The target is an anti-sigma factor antagonist from Amycolatopsis, or possibly one domain of it, and the binder is a 125-residue nanobody.

Target sequence: MSQPPGSLKLETTWPQDGLAVVVVGGDLDMLTAPRLRGVLDELLARSPKAIVVDLTSVEFLGSAGLAALMRAHEQAGDVRLRIVAPAREVHRAFTVTGLDEVLALYPTREAALTAV

Starting design: QVQLQESGGGLVQAGGSLRLSCAASGHTFRLRGMGWFRQAPGKEREFVGAIKLKDGSTSYADSVKDRFTISRDNAKNTVYLEMNNLKPEDTAVYYCAATIGGLGLNGDPELYLYWGQGTQVTVSS

Structure prediction before any mutation:
């Protein structure tokens, strides 16, 4: 029995030319992560300078969500991919998989936006 | 990107042995882990085992523990699956997979970004 996608919310903004911010809320799991992947694919195709993925409001980050971020990282080329992962269970998902050594993680959106 | 090519599959009698190889090419310097999955007809793909490329540590599914061994040759960007004491239930298509993340003790296929085409292993009784 199939169900509609869960409680995932995605909002994309452009606070500066070449700088996209994707605000993610709710659950990133097998049912919802394809929507995040789609948004990231569209943004990467526009070749911005940077993409900030803000996970502050994410309540569950499963392996499908991590996979979407890993694929974006592998496809990023010169685009800087920055992940806002507050020190909570969400950040722990990155450390237990070793992705904290691969992906650029920031504790706040402000830190990710001002990174050099 | 990364391409994975399996070899070494075939037909073997129960109790026999096979060695599968998986050669990685492309941007392999990013890989942190490689593993093996298998899929029998009508069944879901299941984890067989994995190796962390940095230190060679391994993990295995309970069903193959003590019969299968994963090893690596980092100079050749190749991992191996040595399968001993094969049983008919080991019959499956075997897939090599690779990831840029750490392994942990998980057989979650979602964490593997790159996959080979598969090689058939058939164990006759």
């Amino acid at each position: 029995m199939s169900q509609p996608p869960g409680s995932l919310k995605l909002e994309t903004t452009w606070p500066q030319d070449g700088l996209a911010v994707v605000v993610v809320g709710g659950d990133l799991d097998m049912l919802t992560a394809p929507r995040l992947r789609g948004v990231l694919d569209e943004l990467l195709a526009r070749s911005p300078k940077a993409i900030v993925v803000d996970l502050t409001s994410v309540e569950f980050l499963g392996s499908a969500g991590l996979a979407a971020l890993m694929r974006a990282h592998e496809q990023a080329g010169d685009v800087r991919l920055r992940i806002v992962a507050p020190a909570r269970e969400v950040h722990r998902a990155f450390t237990v998989t070793g992705l904290d050594e691969v992906l650029a993680l920031y504790p706040t959106r402000e830190a990710a936006l001002t990174a050099v | 990107q990364v391409q994975l090519q399996e070899s070494g599959g075939g037909l073997v009698q129960a109790g026999g042995s096979l060695r599968l190889s998986c050669a990685a090419s492309g941007h392999t310097f990013r890989l942190r882990g490689m593993g093996w999955f298998r899929q029998a007809p009508g069944k879901e793909r299941e984890f067989v085992g994995a190796i962390k490329l940095k230190d060679g540590s391994t993990s295995y599914a309970d069903s193959v523990k003590d019969r299968f061994t994963i090893s690596r040759d980092n100079a050749k960007n190749t991992v191996y699956l040595e399968m001993n004491n094969l049983k008919p239930e080991d019959t499956a298509v075997y897939y090599c997979a690779a990831t840029i993340g750490g392994l942990g003790l998980n057989g979650d296929p979602e964490l593997y970004l790159y996959w080979g085409q598969g090689t058939q292993v058939t164990v006759s009784s």

Residues are numbered sequentially along each chain, not by an antibody scheme. All structures and effects on binding here are computed from a model of the complex, and none is measured.

The starting design sits against a mostly helical face of the target. In the binder's CDR3, Ile100 lies against target Met70 and Glu74, Leu113 against Met70 and Arg71, Leu111 against Ser63 and Leu66, and Glu110 against Ser63. Binder Asp108 and Tyr114 hydrogen-bond to target Ser63 and Glu74, respectively, and binder Gly102 shares a backbone hydrogen bond with target Thr97. From CDR1, Arg30 forms a salt bridge with target Glu74, and Arg32 with target Glu101.

## Variant 1: I100Y

If the binder is edited by I100Y, it is predicted to bind much less strongly. Binder Ile100 rests on target Met70 and Glu74, whereas the tyrosine variant has no reliable placement on the target. A long, rigid ring may not fit where the compact isoleucine does.

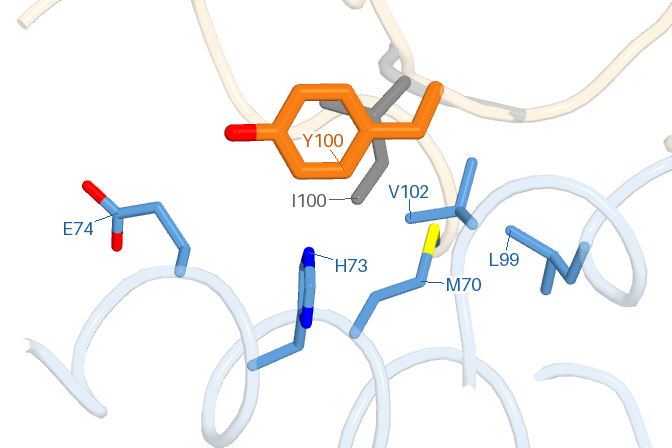
I100Y near target Met70, His73, Glu74, Leu99 and Val102, with the old side chain gray, the new one orange and target residues blue. In every panel, a dashed line is a polar contact in that particular model; the text follows the consensus of the predictions, so the two can differ.

## Variant 2: D108H

Introduce D108H and the model gives a decline in binding. Histidine keeps the aspartate's hydrogen bond to target Ser63 and also leans on that serine. Binder Glu110 gains a hydrogen bond to Ser63, while binder Leu111 and Leu113 reach target Met70 and Glu74, respectively. These added contacts do not explain the decline, and the starting design stays.

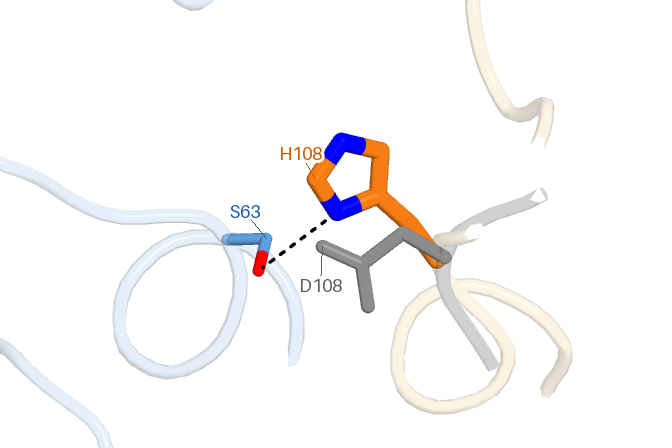
D108H beside target Ser63.

## Variant 3: Y112E and L113H

The variant with Y112E and L113H looks, in prediction, like a far worse binder than the best design so far. In CDR3, Tyr112 only grazes target Arg71, while Leu113 lies against Met70 and Arg71. With both replaced, the model finds no dependable binding position. Losing leucine's nonpolar surface is a plausible cause, but this pair cannot separate the two effects.

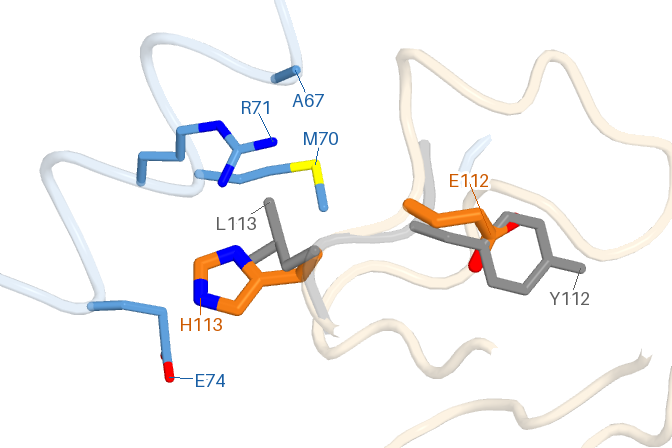
Y112E and L113H laid onto the earlier design's pose, near target Ala67, Met70, Arg71 and Glu74.

## Variant 4: E110V and L111W

With E110V and L111W, the binder is expected to bind much less strongly. Both original side chains touch target Ser63, and Leu111 also meets Leu66. How the variant docks is uncertain. Valine removes a charge and tryptophan adds considerable bulk, and either or both could be responsible.

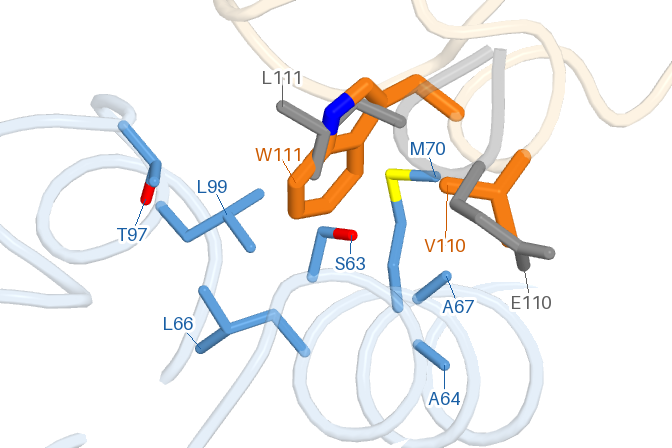
E110V and L111W near target Ser63, Ala64, Leu66, Ala67, Met70, Thr97 and Leu99.

## Variant 5: L113D

Introduce L113D and what follows is a steep decline in predicted binding. Leucine's contacts with target Met70 and Arg71 give way to a complex the model cannot settle. Aspartate might seem a natural partner for Arg71, but leucine probably serves by covering the methionine and the nonpolar stem of the arginine, which a short, charged group does poorly.

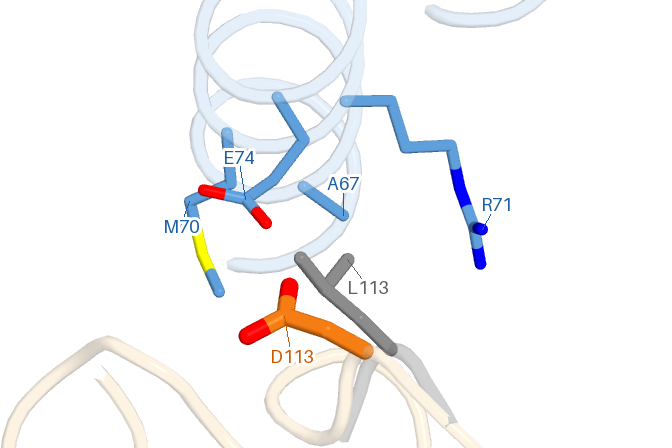
L113D laid onto the earlier design's pose, near target Ala67, Met70, Arg71 and Glu74.

## Variant 6: L113V

The L113V variant is modelled as a far worse binder than the best design so far. It too lacks a trustworthy position, although valine is nonpolar. Being shorter and branched next to the backbone, it may fail to span target Met70 and Arg71. Together with the aspartate result, this suggests that position 113 needs leucine's reach and shape.

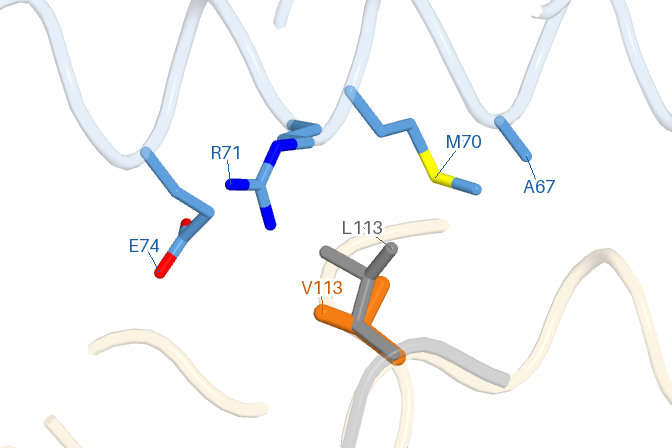
L113V near target Ala67, Met70, Arg71 and Glu74.

## Variant 7: L111E

Edited by L111E, the binder is predicted to hold the target much less strongly. Binder Leu111 sits against target Ser63 and Leu66, and with glutamate there no clear docking emerges. A carboxylate pressed against a leucine would give up water without gaining a counter-charge, a likely cost.

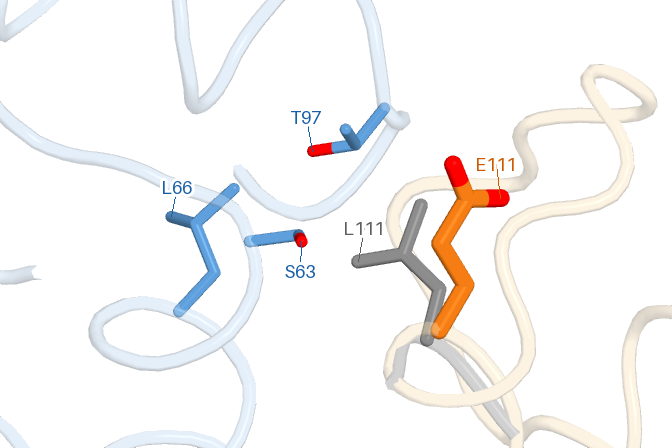
L111E laid onto the earlier design's pose, near target Ser63, Leu66 and Thr97.

## Variant 8: G101A

Introduce G101A and the computed result is an improvement in binding. In CDR3, Gly101 only brushes target Met70, Thr97 and Leu99. Alanine makes firm contact with Leu99, and binder Arg32 now also rests on target Val102. The methyl group probably fills a small nonpolar gap, and may steady the loop as well. This becomes the best design so far, and G101A is carried forward.

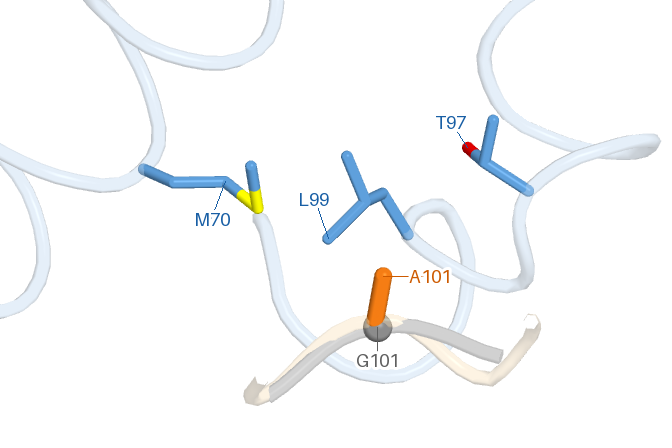
G101A near target Met70, Thr97 and Leu99.

## Variant 9: L111E with Ala101 in place

On the new background, the L111E variant looks in the model like a far worse binder than the best design so far. Leucine's contacts with target Ser63 and Leu66 again give way to an uncertain placement. Ala101 apparently cannot offset a charge at this spot.

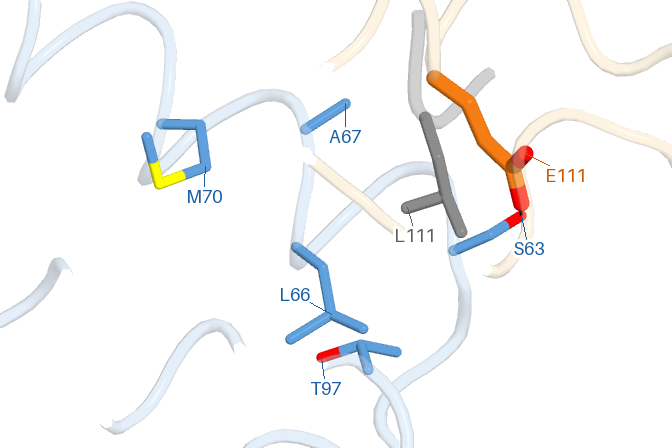
L111E near target Ser63, Leu66, Ala67, Met70 and Thr97.

## Variant 10: R32K

If the binder takes R32K, it is expected to bind less strongly. Arg32 in CDR1 now forms a salt bridge with target Glu101, hydrogen-bonds to the backbone of Gly98 and rests on Val102. Lysine keeps only the salt bridge. Charge alone seems insufficient, since arginine's broad, flat tip can serve several partners at once.

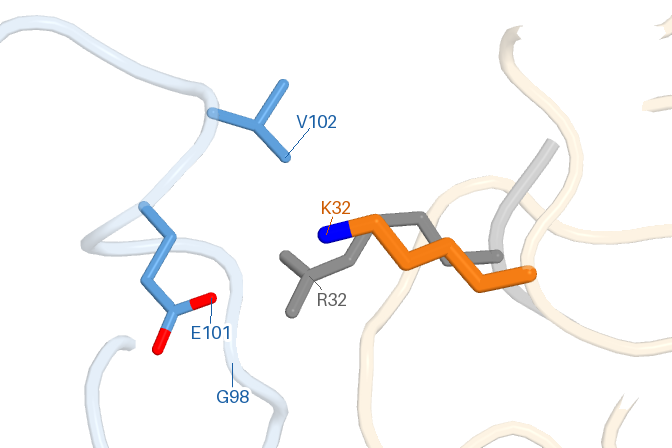
R32K near target Gly98, Glu101 and Val102.

## Variant 11: D108Y

Introduce D108Y and predicted binding declines sharply. Tyrosine leans on target Ser63 but loses the aspartate's hydrogen bond, and a new one from binder Glu110 to Ser63 does not make up for it. Histidine kept that bond and still fell short, so the small size or negative charge of aspartate probably matters too.

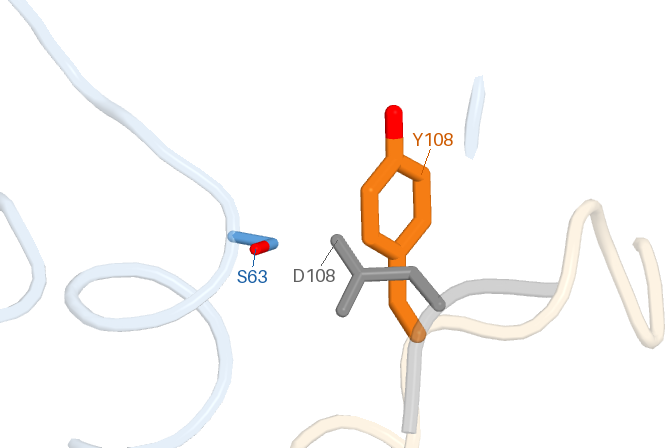
D108Y beside target Ser63.

## Variant 12: R32L

The R32L variant is computed to be a far worse binder than the best design so far. Leucine keeps none of arginine's contacts with target Gly98, Glu101 and Val102. It is shorter and can form neither a salt bridge nor a side-chain hydrogen bond, which may explain why it fares worse than lysine.

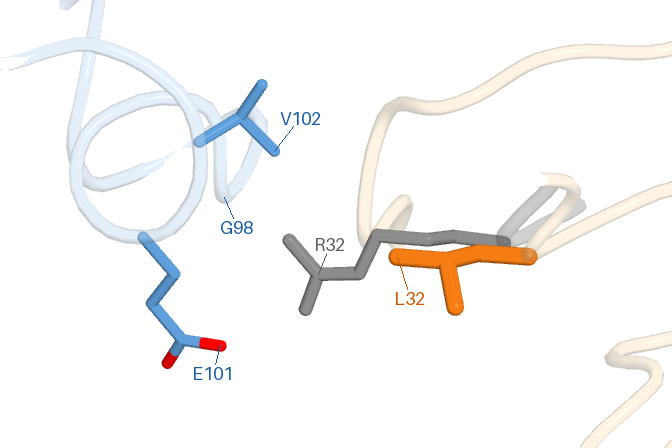
R32L near target Gly98, Glu101 and Val102.

## Variant 13: L111Y

With L111Y, the binder is predicted to bind much less strongly. Tyrosine retains leucine's contacts with target Ser63 and Leu66 and adds Thr97. Elsewhere, however, binder Arg32 comes off target Val102, and binder Leu103 off target Val96. The ring may make room for itself by displacing other parts of the interface.

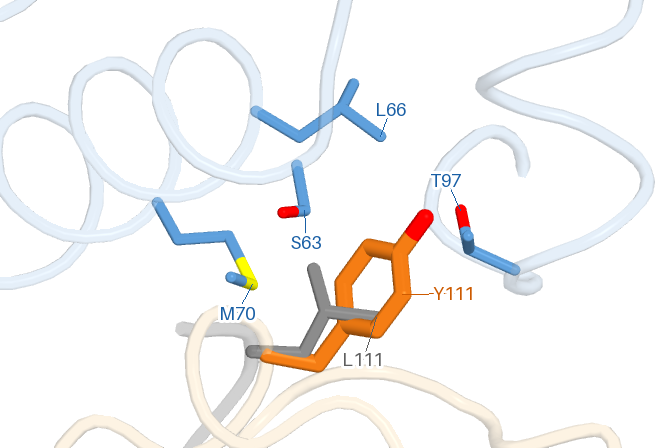
L111Y near target Ser63, Leu66, Met70 and Thr97.

## Variant 14: R32Y

Introduce R32Y and the model shows a large decline in binding. Tyrosine finds no lasting contact in place of arginine's with target Gly98, Glu101 and Val102. CDR3 contacts also change: Ala101 gains target Met70 and Leu113 gains Glu74, while Leu103 loses Val96 and Glu110 no longer rests on Ser63. As with leucine, an uncharged side chain seems unable to hold this edge of the site.

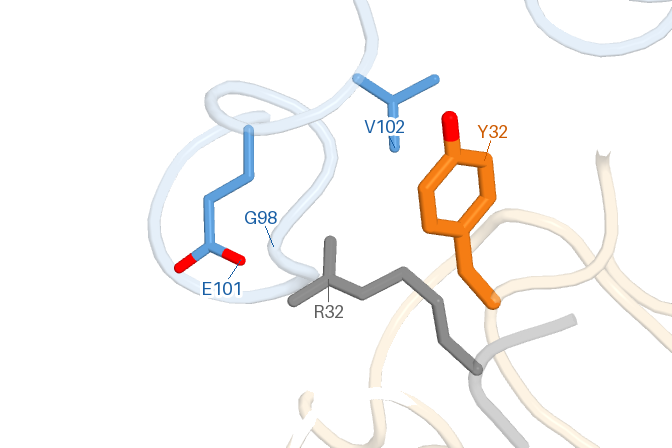
R32Y near target Gly98, Glu101 and Val102.

## Variant 15: L111M

The L111M variant looks, in prediction, neither better nor worse than the best design so far. Methionine keeps the contacts with target Ser63 and Leu66 and extends to Met70 and Thr97. A flexible nonpolar chain apparently fits where glutamate and tyrosine do not, though the extra reach brings no clear gain. Leu111 stays.

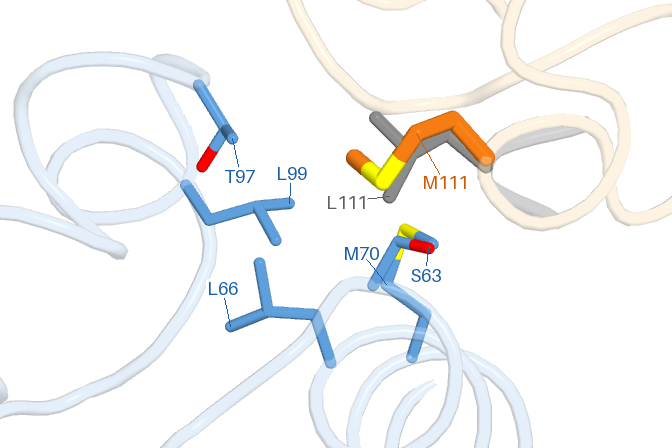
L111M near target Ser63, Leu66, Met70, Thr97 and Leu99.

## Variant 16: R30P

If the binder is edited by R30P, it is expected to bind less strongly. Arg30 in CDR1 lies against target Glu74 and forms a salt bridge with it, while proline makes no stable contact. The lost charge pair is the simplest explanation, although proline could also reshape the loop.

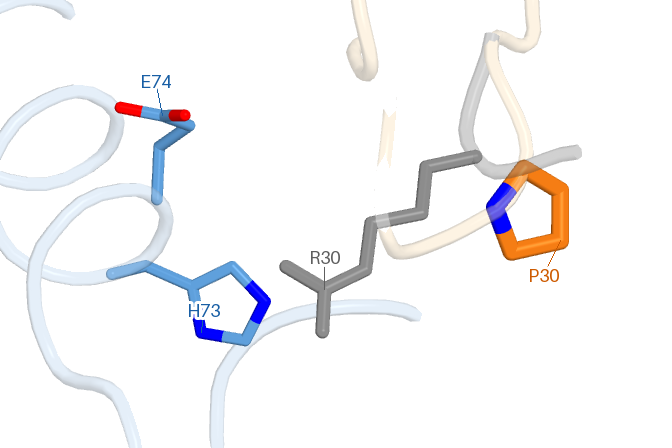
R30P near target His73 and Glu74.

## Variant 17: F29S and G102P

Introduce F29S and G102P and the prediction is an improvement in binding. Position 29 in CDR1 has no steady hold on the target as either residue. In CDR3, Pro102 gives up glycine's backbone hydrogen bond with target Thr97 and settles against target Gly98 and Val102. Binder Arg32 loses both its Glu101 salt bridge and its Val102 contact.

Proline's nonpolar ring and stiffer backbone could outweigh those losses, but neither replacement is tested alone, so neither can take the credit. Both are carried forward with G101A.

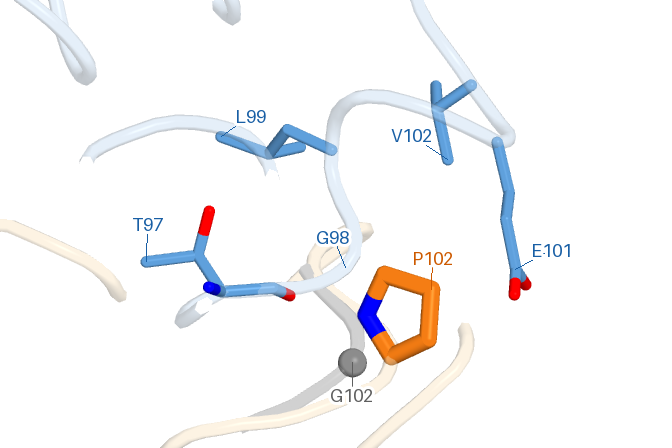
G102P near target Thr97, Gly98, Leu99, Glu101 and Val102.

## Variant 18: G33L

The G33L variant is modelled as a better binder than the best design so far. Neither glycine nor leucine at this CDR1 position makes lasting contact with the target. The changes appear in CDR3, where Ile100 gains target His73, Leu105 gains Val96 and Thr97, and Leu103 comes off Gly98. The effect is probably indirect, with leucine supporting CDR3 from within the binder. G33L is kept.

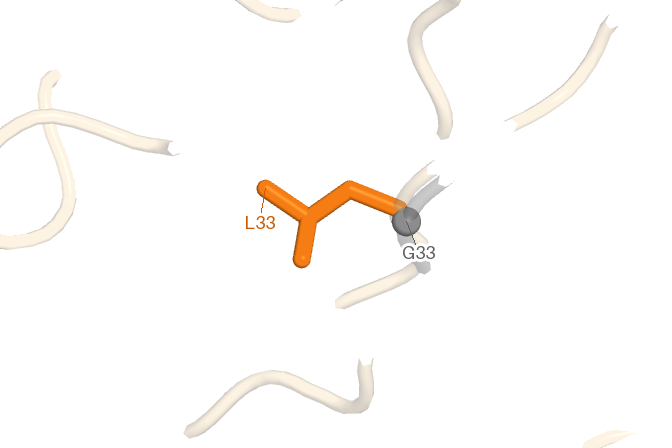
G33L, with no target residue close enough to be drawn.

## The final design

The best design overall carries F29S, G33L, G101A and G102P. It is predicted to bind far better than the starting design, with a confidently modelled interface.

Final sequence: QVQLQESGGGLVQAGGSLRLSCAASGHTSRLRLMGWFRQAPGKEREFVGAIKLKDGSTSYADSVKDRFTISRDNAKNTVYLEMNNLKPEDTAVYYCAATIAPLGLNGDPELYLYWGQGTQVTVSS

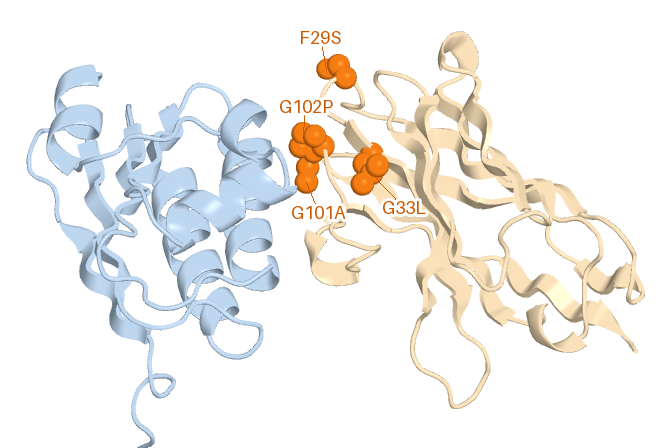
The whole final complex, with the target pale blue, the binder pale orange and the side chains that differ from the start as orange spheres.

## What this target wants from a binder

The predictions favor a CDR3 that covers the target's helical face with closely fitted nonpolar side chains. Binder Ile100 lies on target Met70, His73, Glu74 and Val102, and Leu113 on Ala67, Met70 and Arg71. Position 111 suits leucine or methionine against target Ser63 and Leu66. Alanine at 101 meets target Leu99, and Pro102, introduced together with Ser29, meets Gly98 and Val102. Binder Leu103 and Leu105 cover target Thr97, the former adding a backbone hydrogen bond. Away from the interface, leucine is favored over glycine at 33.

Around this core, the predictions favor specific polar partners: binder Arg30 and Tyr114 for target Glu74, and Asp108 for Ser63. Binder Glu110 hydrogen-bonds to the backbone of target Ala64. Arginine is the best residue tried at 32, although those comparisons precede the loss of its salt bridge.

The predictions disfavor tyrosine at 100 or 111, acidic residues at 111 or 113, the shorter valine at 113, rings at 108 and proline at 30. Added contacts alone are a poor guide, since several variants gain them and still lose predicted binding strength.